Student: The target is the IMS import disulfide relay-system CHCH-CHCH-like Cx9C domain-containing protein from Chaetoceros.

Target sequence: MPAVLNSNELYSLGSGVNVCCNDAIKAYNEGKRDKLHPKDNKTNIDKLESCVAAVSSGAESHCTEQYGALKSCLTDNKNSWVNCMDIRRNLDLCLVKNKLGELSS

Starting minibinder: NIGMEDLDPTEEGARDFLREILEELDELEEEEEPLLVDVFLYFIYFMEALNVLGINAEELEGMIFSEENKRIIISLMKEVIRRALQ

Folding the sequences together gives this model.
Amino acid sequence: MPAVLNSNELYSLGSGVNVCCNDAIKAYNEGKRDKLHPKDNKTNIDKLESCVAAVSSGAESHCTEQYGALKSCLTDNKNSWVNCMDIRRNLDLCLVKNKLGELSS
Amino acid sequence: NIGMEDLDPTEEGARDFLREILEELDELEEEEEPLLVDVFLYFIYFMEALNVLGINAEELEGMIFSEENKRIIISLMKEVIRRALQ
């Protein structure tokens, strides 16, 4: 895994990864459903790992305020999103916008 | 095998989803070399289900998602799921 994330970071980025990396996740899961050996599914593993790293990088460099706000909110709430949903939505929107900008380039 | 489309966002649906994740974690734990990417995905799925139930995953606080820690993380996720299903 090229990105090493702690639980707070993964809590913060999980929904964004699920949205931004949906195609990579589906491709990986499709290979699993077809019972491919991991070495035969390696391209999909690499794509998913690269997508997660890109989302993490985008959060740190382009969505810094939203990411920091969500991490702080989750820490204050023992990693429960119930009181942090608006902040999570703002981060997710920023991550999606950043991802779309990358595709346009 | 498991995806976010399998999560029904109701209390009962979230509990059913967690039961499916627990089965997958049991199988993953028995593998000679579990993949970190599976731990990663199951964590994402499990956290969304916990959010539906309003349950936190305190047991995993501060954990680094690494090859070294992957089996400990599997065990902790199973512990949280069992607590959530009580």

Tutor: All structures and binding changes here are computed predictions, not measurements.

Student: Would you expect changing the binder's aspartate 38 and isoleucine 64 to glutamate to destabilise the complex?

Tutor: No, predicted stability stays about the same, so the start remains the current lead. Glu38, in helix 2, keeps the hydrogen bond to target Tyr28 but loses the salt bridge to target Lys32. Loop residue Glu64 settles against target Val4.

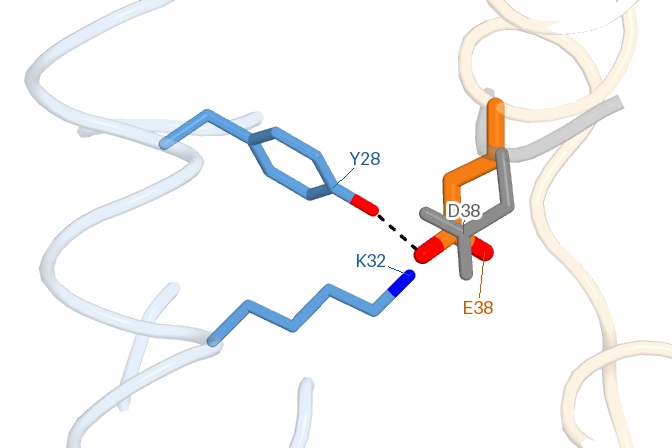
Aspartate 38 to glutamate, with the old side chain gray, the new one orange, and target Tyr28 and Lys32 blue. In every panel, a dashed line is a polar contact in that particular model; only those that persist from model to model count as bonds in the text.

Student: Would a design with phenylalanine 40 to methionine and isoleucine 64 to glutamate beat the current lead?

Tutor: Most likely, yes: predicted binding improves, and both replacements carry forward. In helix 2, Met40 keeps the ring's contacts with target Leu10 and Val52 but not Met1, while Glu64 only grazes the target, as isoleucine does. Flexible methionine may fit this hydrophobic patch better, though neither replacement is tested alone.

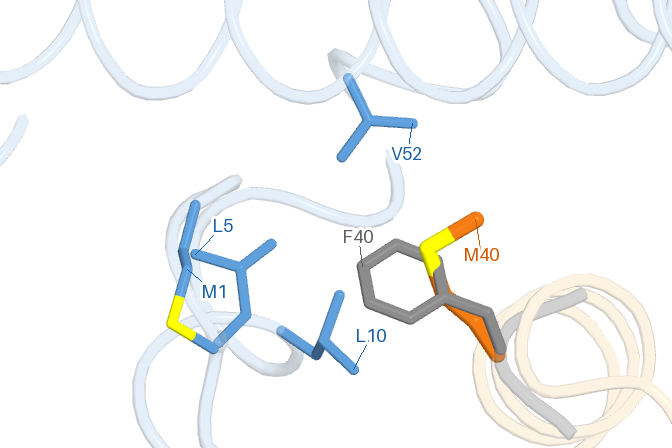
Phenylalanine 40 to methionine, with target Met1, Leu5, Leu10 and Val52.

Student: Is methionine 63 to tyrosine favourable or unfavourable for binding?

Tutor: Neither; it is predicted to be neutral, and methionine stays. Either residue hydrogen-bonds to target Ser7 through the loop's backbone, which probably makes the side chain secondary.

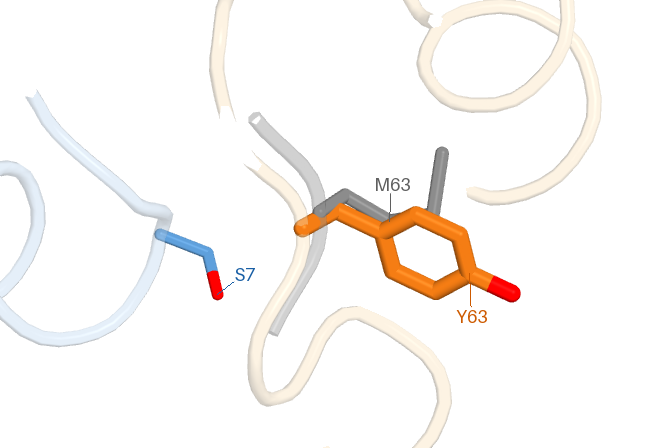
Methionine 63 to tyrosine, with target Ser7.

Student: Where does asparagine 56 to proline stand relative to the current lead?

Tutor: Level in predicted binding, so it is not kept. This loop asparagine only brushes target Lys78, and proline makes no lasting contact, so there seems little to lose.

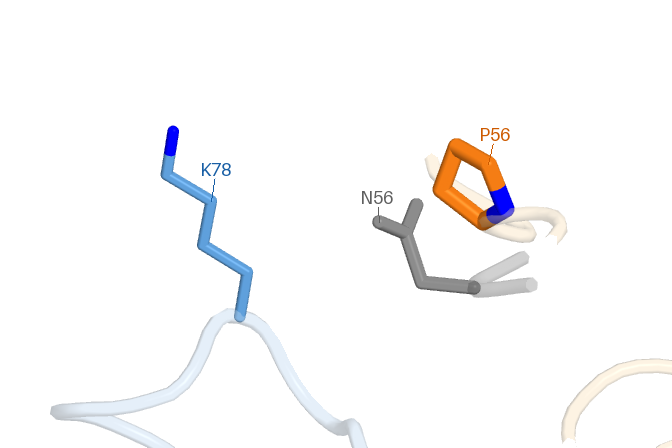
Asparagine 56 to proline, with target Lys78.

Student: Does isoleucine 44 to arginine compromise recognition of the target?

Tutor: Yes, predicted recognition suffers, so isoleucine stays. From helix 2, Ile44 rests on target Gly14 and Val17. Arginine hydrogen-bonds to the Gly14 backbone and reaches target Ser15, but leaves Val17. A long, charged side chain probably suits this nonpolar spot poorly.

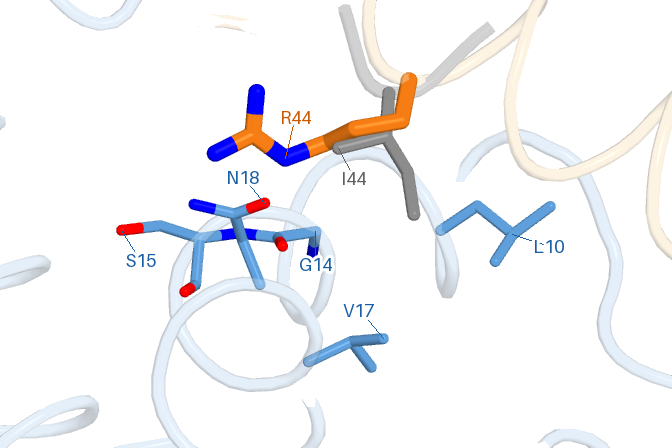
Isoleucine 44 to arginine, with target Gly14, Ser15 and Val17.

Student: Would methionine 40 to arginine make a stronger or weaker binder?

Tutor: Neither; modelled binding is comparable, and Met40 remains. Arginine still touches target Leu10 and trades contact with target Val52 for a salt bridge to target Glu49. The charge pairing may offset the lost packing.

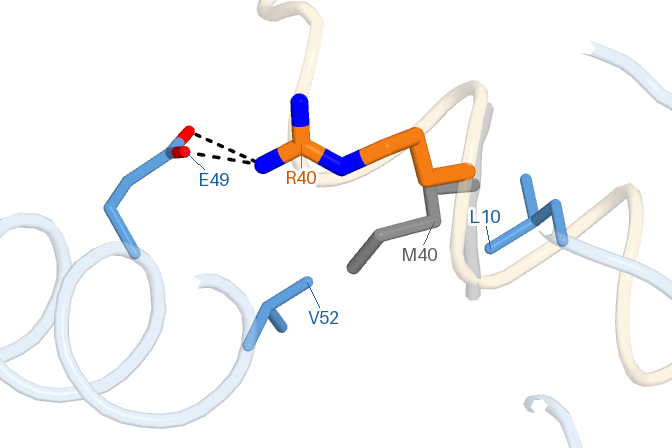
Methionine 40 to arginine, with target Leu10, Glu49 and Val52.

Student: Would you expect aspartate 38 to glutamate, by itself, to destabilise the complex?

Tutor: No, the complex is predicted to be stabilised, and this becomes the current lead. Glu38 keeps both the hydrogen bond to target Tyr28 and the salt bridge to target Lys32, and also lies against that lysine. Its extra methylene may give a better reach. The same replacement loses the bridge in the first design, so the surrounding sequence seems to matter.

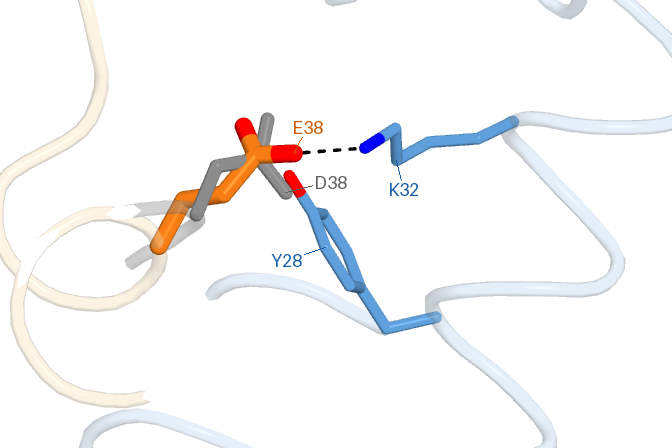
Aspartate 38 to glutamate, with target Tyr28 and Lys32.

Student: Would combining threonine 10 to glycine, leucine 35 to serine, methionine 47 to arginine and glutamate 48 to alanine beat the current lead?

Tutor: Probably not; they are predicted to be even, so none is kept. In the loops, position 10 stays off the target, and Ser35 gives up most of leucine's contact with target Tyr28 and Ile45. In helix 2, Arg47 retains target Tyr11 but not Asn79, and Ala48 touches target Trp81 but cannot pair with target Arg88. Binder Asp8 takes up that salt bridge, perhaps compensating.

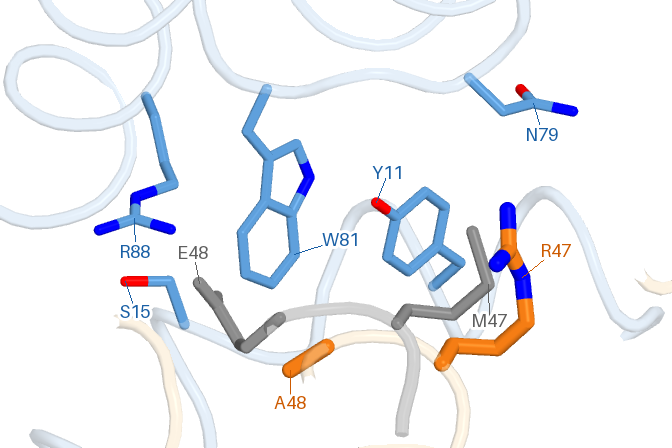
Glutamate 48 to alanine and methionine 47 to arginine, with target Tyr11, Asn79, Trp81 and Arg88.

Student: Is glutamate 5 to threonine with phenylalanine 65 to tyrosine favourable or unfavourable?

Tutor: Unfavourable in the prediction, so both loop replacements are dropped. Thr5 loses a salt bridge to target Lys26. Tyr65 adds a hydrogen bond to target Ser7, but binder Gly62 loses its own bond to that serine. Either replacement could be responsible.

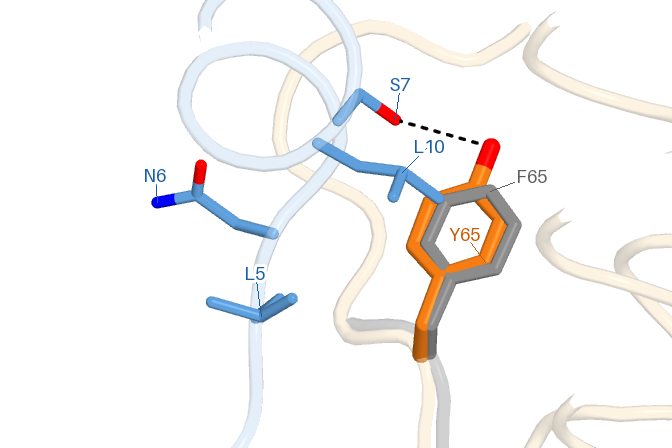
Phenylalanine 65 to tyrosine, with target Leu5, Asn6, Ser7 and Leu10.

Student: Where does a design with aspartate 16 to glutamate, leucine 28 to alanine, alanine 57 to proline and asparagine 69 to glutamine stand?

Tutor: Ahead in predicted binding, making it the current lead. Positions 16 and 28 lie in helix 1, 57 in a loop and 69 in helix 3, and none holds a target contact before or after. Binder Asn56, however, now touches and hydrogen-bonds to target Asn79. Neighbouring Pro57 might stiffen that loop, but no single replacement can be credited.

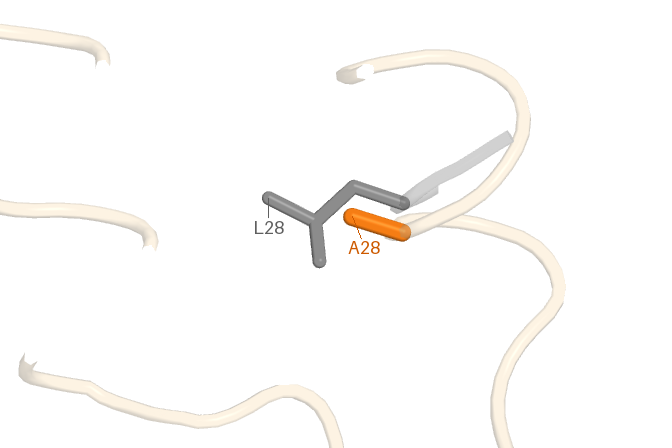
Leucine 28 to alanine, with no target residue close enough to draw.

Student: Does valine 37 to lysine compromise recognition?

Tutor: Yes, predicted recognition falls sharply, and valine stays. In helix 2, Val37 sits against target Leu48 and Glu49. Lysine touches only Glu49, without forming a salt bridge. Losing the hydrophobic contact while bringing in an unpaired charge may explain the cost.

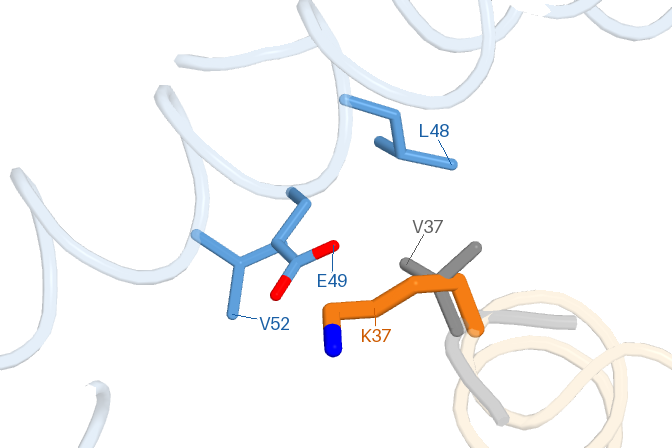
Valine 37 to lysine, with target Leu48, Glu49 and Val52.

Student: With leucine 35 to methionine, isoleucine 44 to leucine, asparagine 51 to arginine and glutamate 64 to serine, is the binder stronger or weaker?

Tutor: Much weaker by prediction, so all four are discarded. Met35 loses target Tyr28, Leu44 loses target Leu10 and Val17, and Ser64 loses target Val4. In helix 2, Arg51 gives up asparagine's hydrogen bonds to target Tyr11 and the Asn79 backbone, and brings positive charge near target Arg88. Repulsion and poorer packing are both plausible, but their shares cannot be separated.

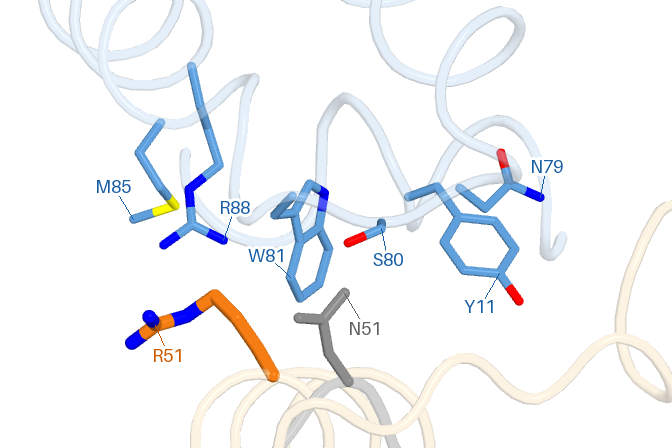
Asparagine 51 to arginine, with target Tyr11, Asn79, Trp81 and Arg88.

Student: Would you expect glutamate 30 to arginine with serine 66 to threonine to destabilise the complex?

Tutor: No, computed stability is about the same, and the current lead stands. Position 30, in helix 1, stays clear of the target. Loop residue Thr66, with its extra methyl, meets target Val4 more fully than serine, without apparent benefit.

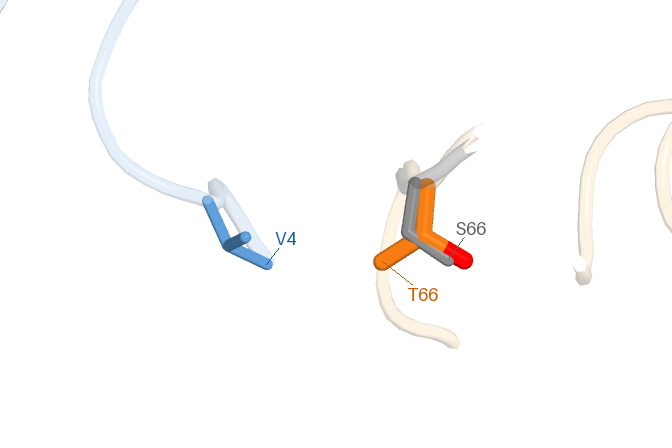
Serine 66 to threonine, with target Val4.

Student: Would asparagine 1 to aspartate, glutamate 38 to aspartate, methionine 47 to glutamine and glutamate 48 to alanine together beat the current lead?

Tutor: Probably not; the design is predicted to fall far short and is set aside. At the binder's tip, Asp1 loses a hydrogen bond to the backbone of target Asn29. Asp38 keeps its partners but reverses an earlier gain. Gln47 trades contact with target Asn79 for a hydrogen bond to the backbone of target Leu10. Ala48 loses the hydrogen bond to target Trp81 and the salt bridge to target Arg88. That looks costly, yet Ala48 also appears in an earlier neutral design, so it cannot simply take the blame.

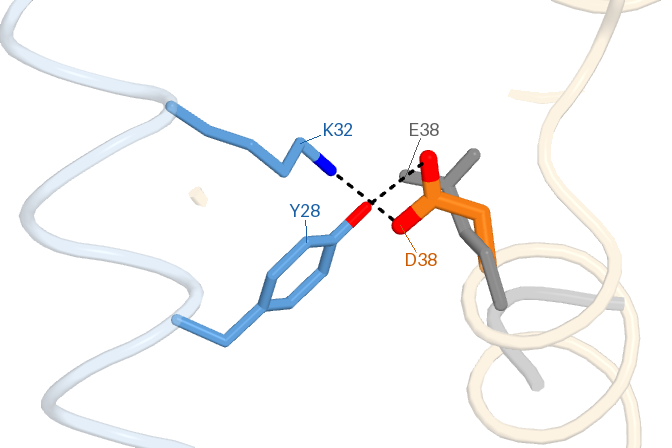
Glutamate 38 to aspartate, with target Tyr28 and Lys32.

Student: Is aspartate 8 to asparagine with serine 66 to threonine favourable or unfavourable?

Tutor: It looks neutral in the prediction, and neither is kept. Position 8 has no stable target contact either way. Thr66 again meets target Val4, and binder Asn56 gains a hydrogen bond to the backbone of target Lys78, apparently adding little.

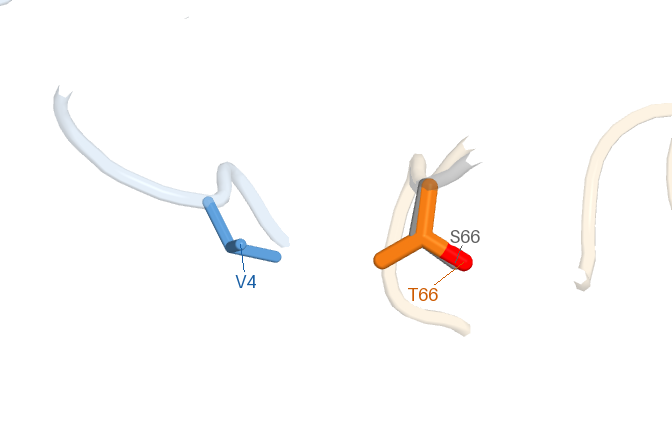
Serine 66 to threonine, with target Val4.

Student: Where does glutamate 11 to proline with serine 66 to threonine stand?

Tutor: Level in modelled binding, leaving the current lead unchanged. Position 11, in helix 1, engages the target with neither side chain. The same contacts with target Val4 and Lys78 appear, again without a gain.

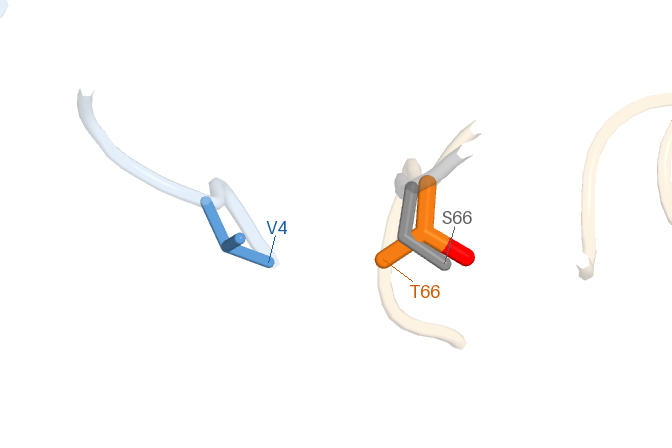
Serine 66 to threonine, with target Val4.

Student: Which design is best overall?

Tutor: The one carrying Glu16, Ala28, Glu38, Met40, Pro57, Glu64 and Gln69. It is predicted to bind far better than the start, with a confidently modelled interface.

Final sequence: NIGMEDLDPTEEGAREFLREILEELDEAEEEEEPLLVEVMLYFIYFMEALNVLGINPEELEGMEFSEEQKRIIISLMKEVIRRALQ

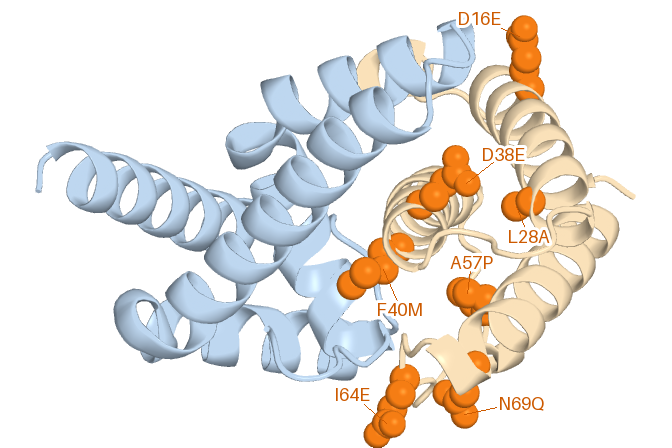
The final complex, with the target pale blue, the binder pale orange and side chains that differ from the start as orange spheres.

Student: What does this target want from a binder?

Tutor: The predictions favour a hydrophobic face on helix 2: Val37 against target Leu48, branched Ile44 against target Leu10, Gly14 and Val17, and Leu41, Phe43 and Met47 alongside. Position 40 takes a flexible chain, methionine or arginine, against target Leu10.

Around that face they favour polar partners: Glu38 for target Tyr28 and Lys32, and, judging only from combined replacements, Glu48 for target Trp81 and Arg88 and neutral Asn51 for target Tyr11 and Asn79. The binder loop from 60 to 65 holds target Leu5 and Ser7 through backbone hydrogen bonds, with Phe65 against target Leu10.

They disfavour long, positive side chains at 37 and 44, and possibly at 51, while extra bulk at 63 or 66 brings no predicted gain.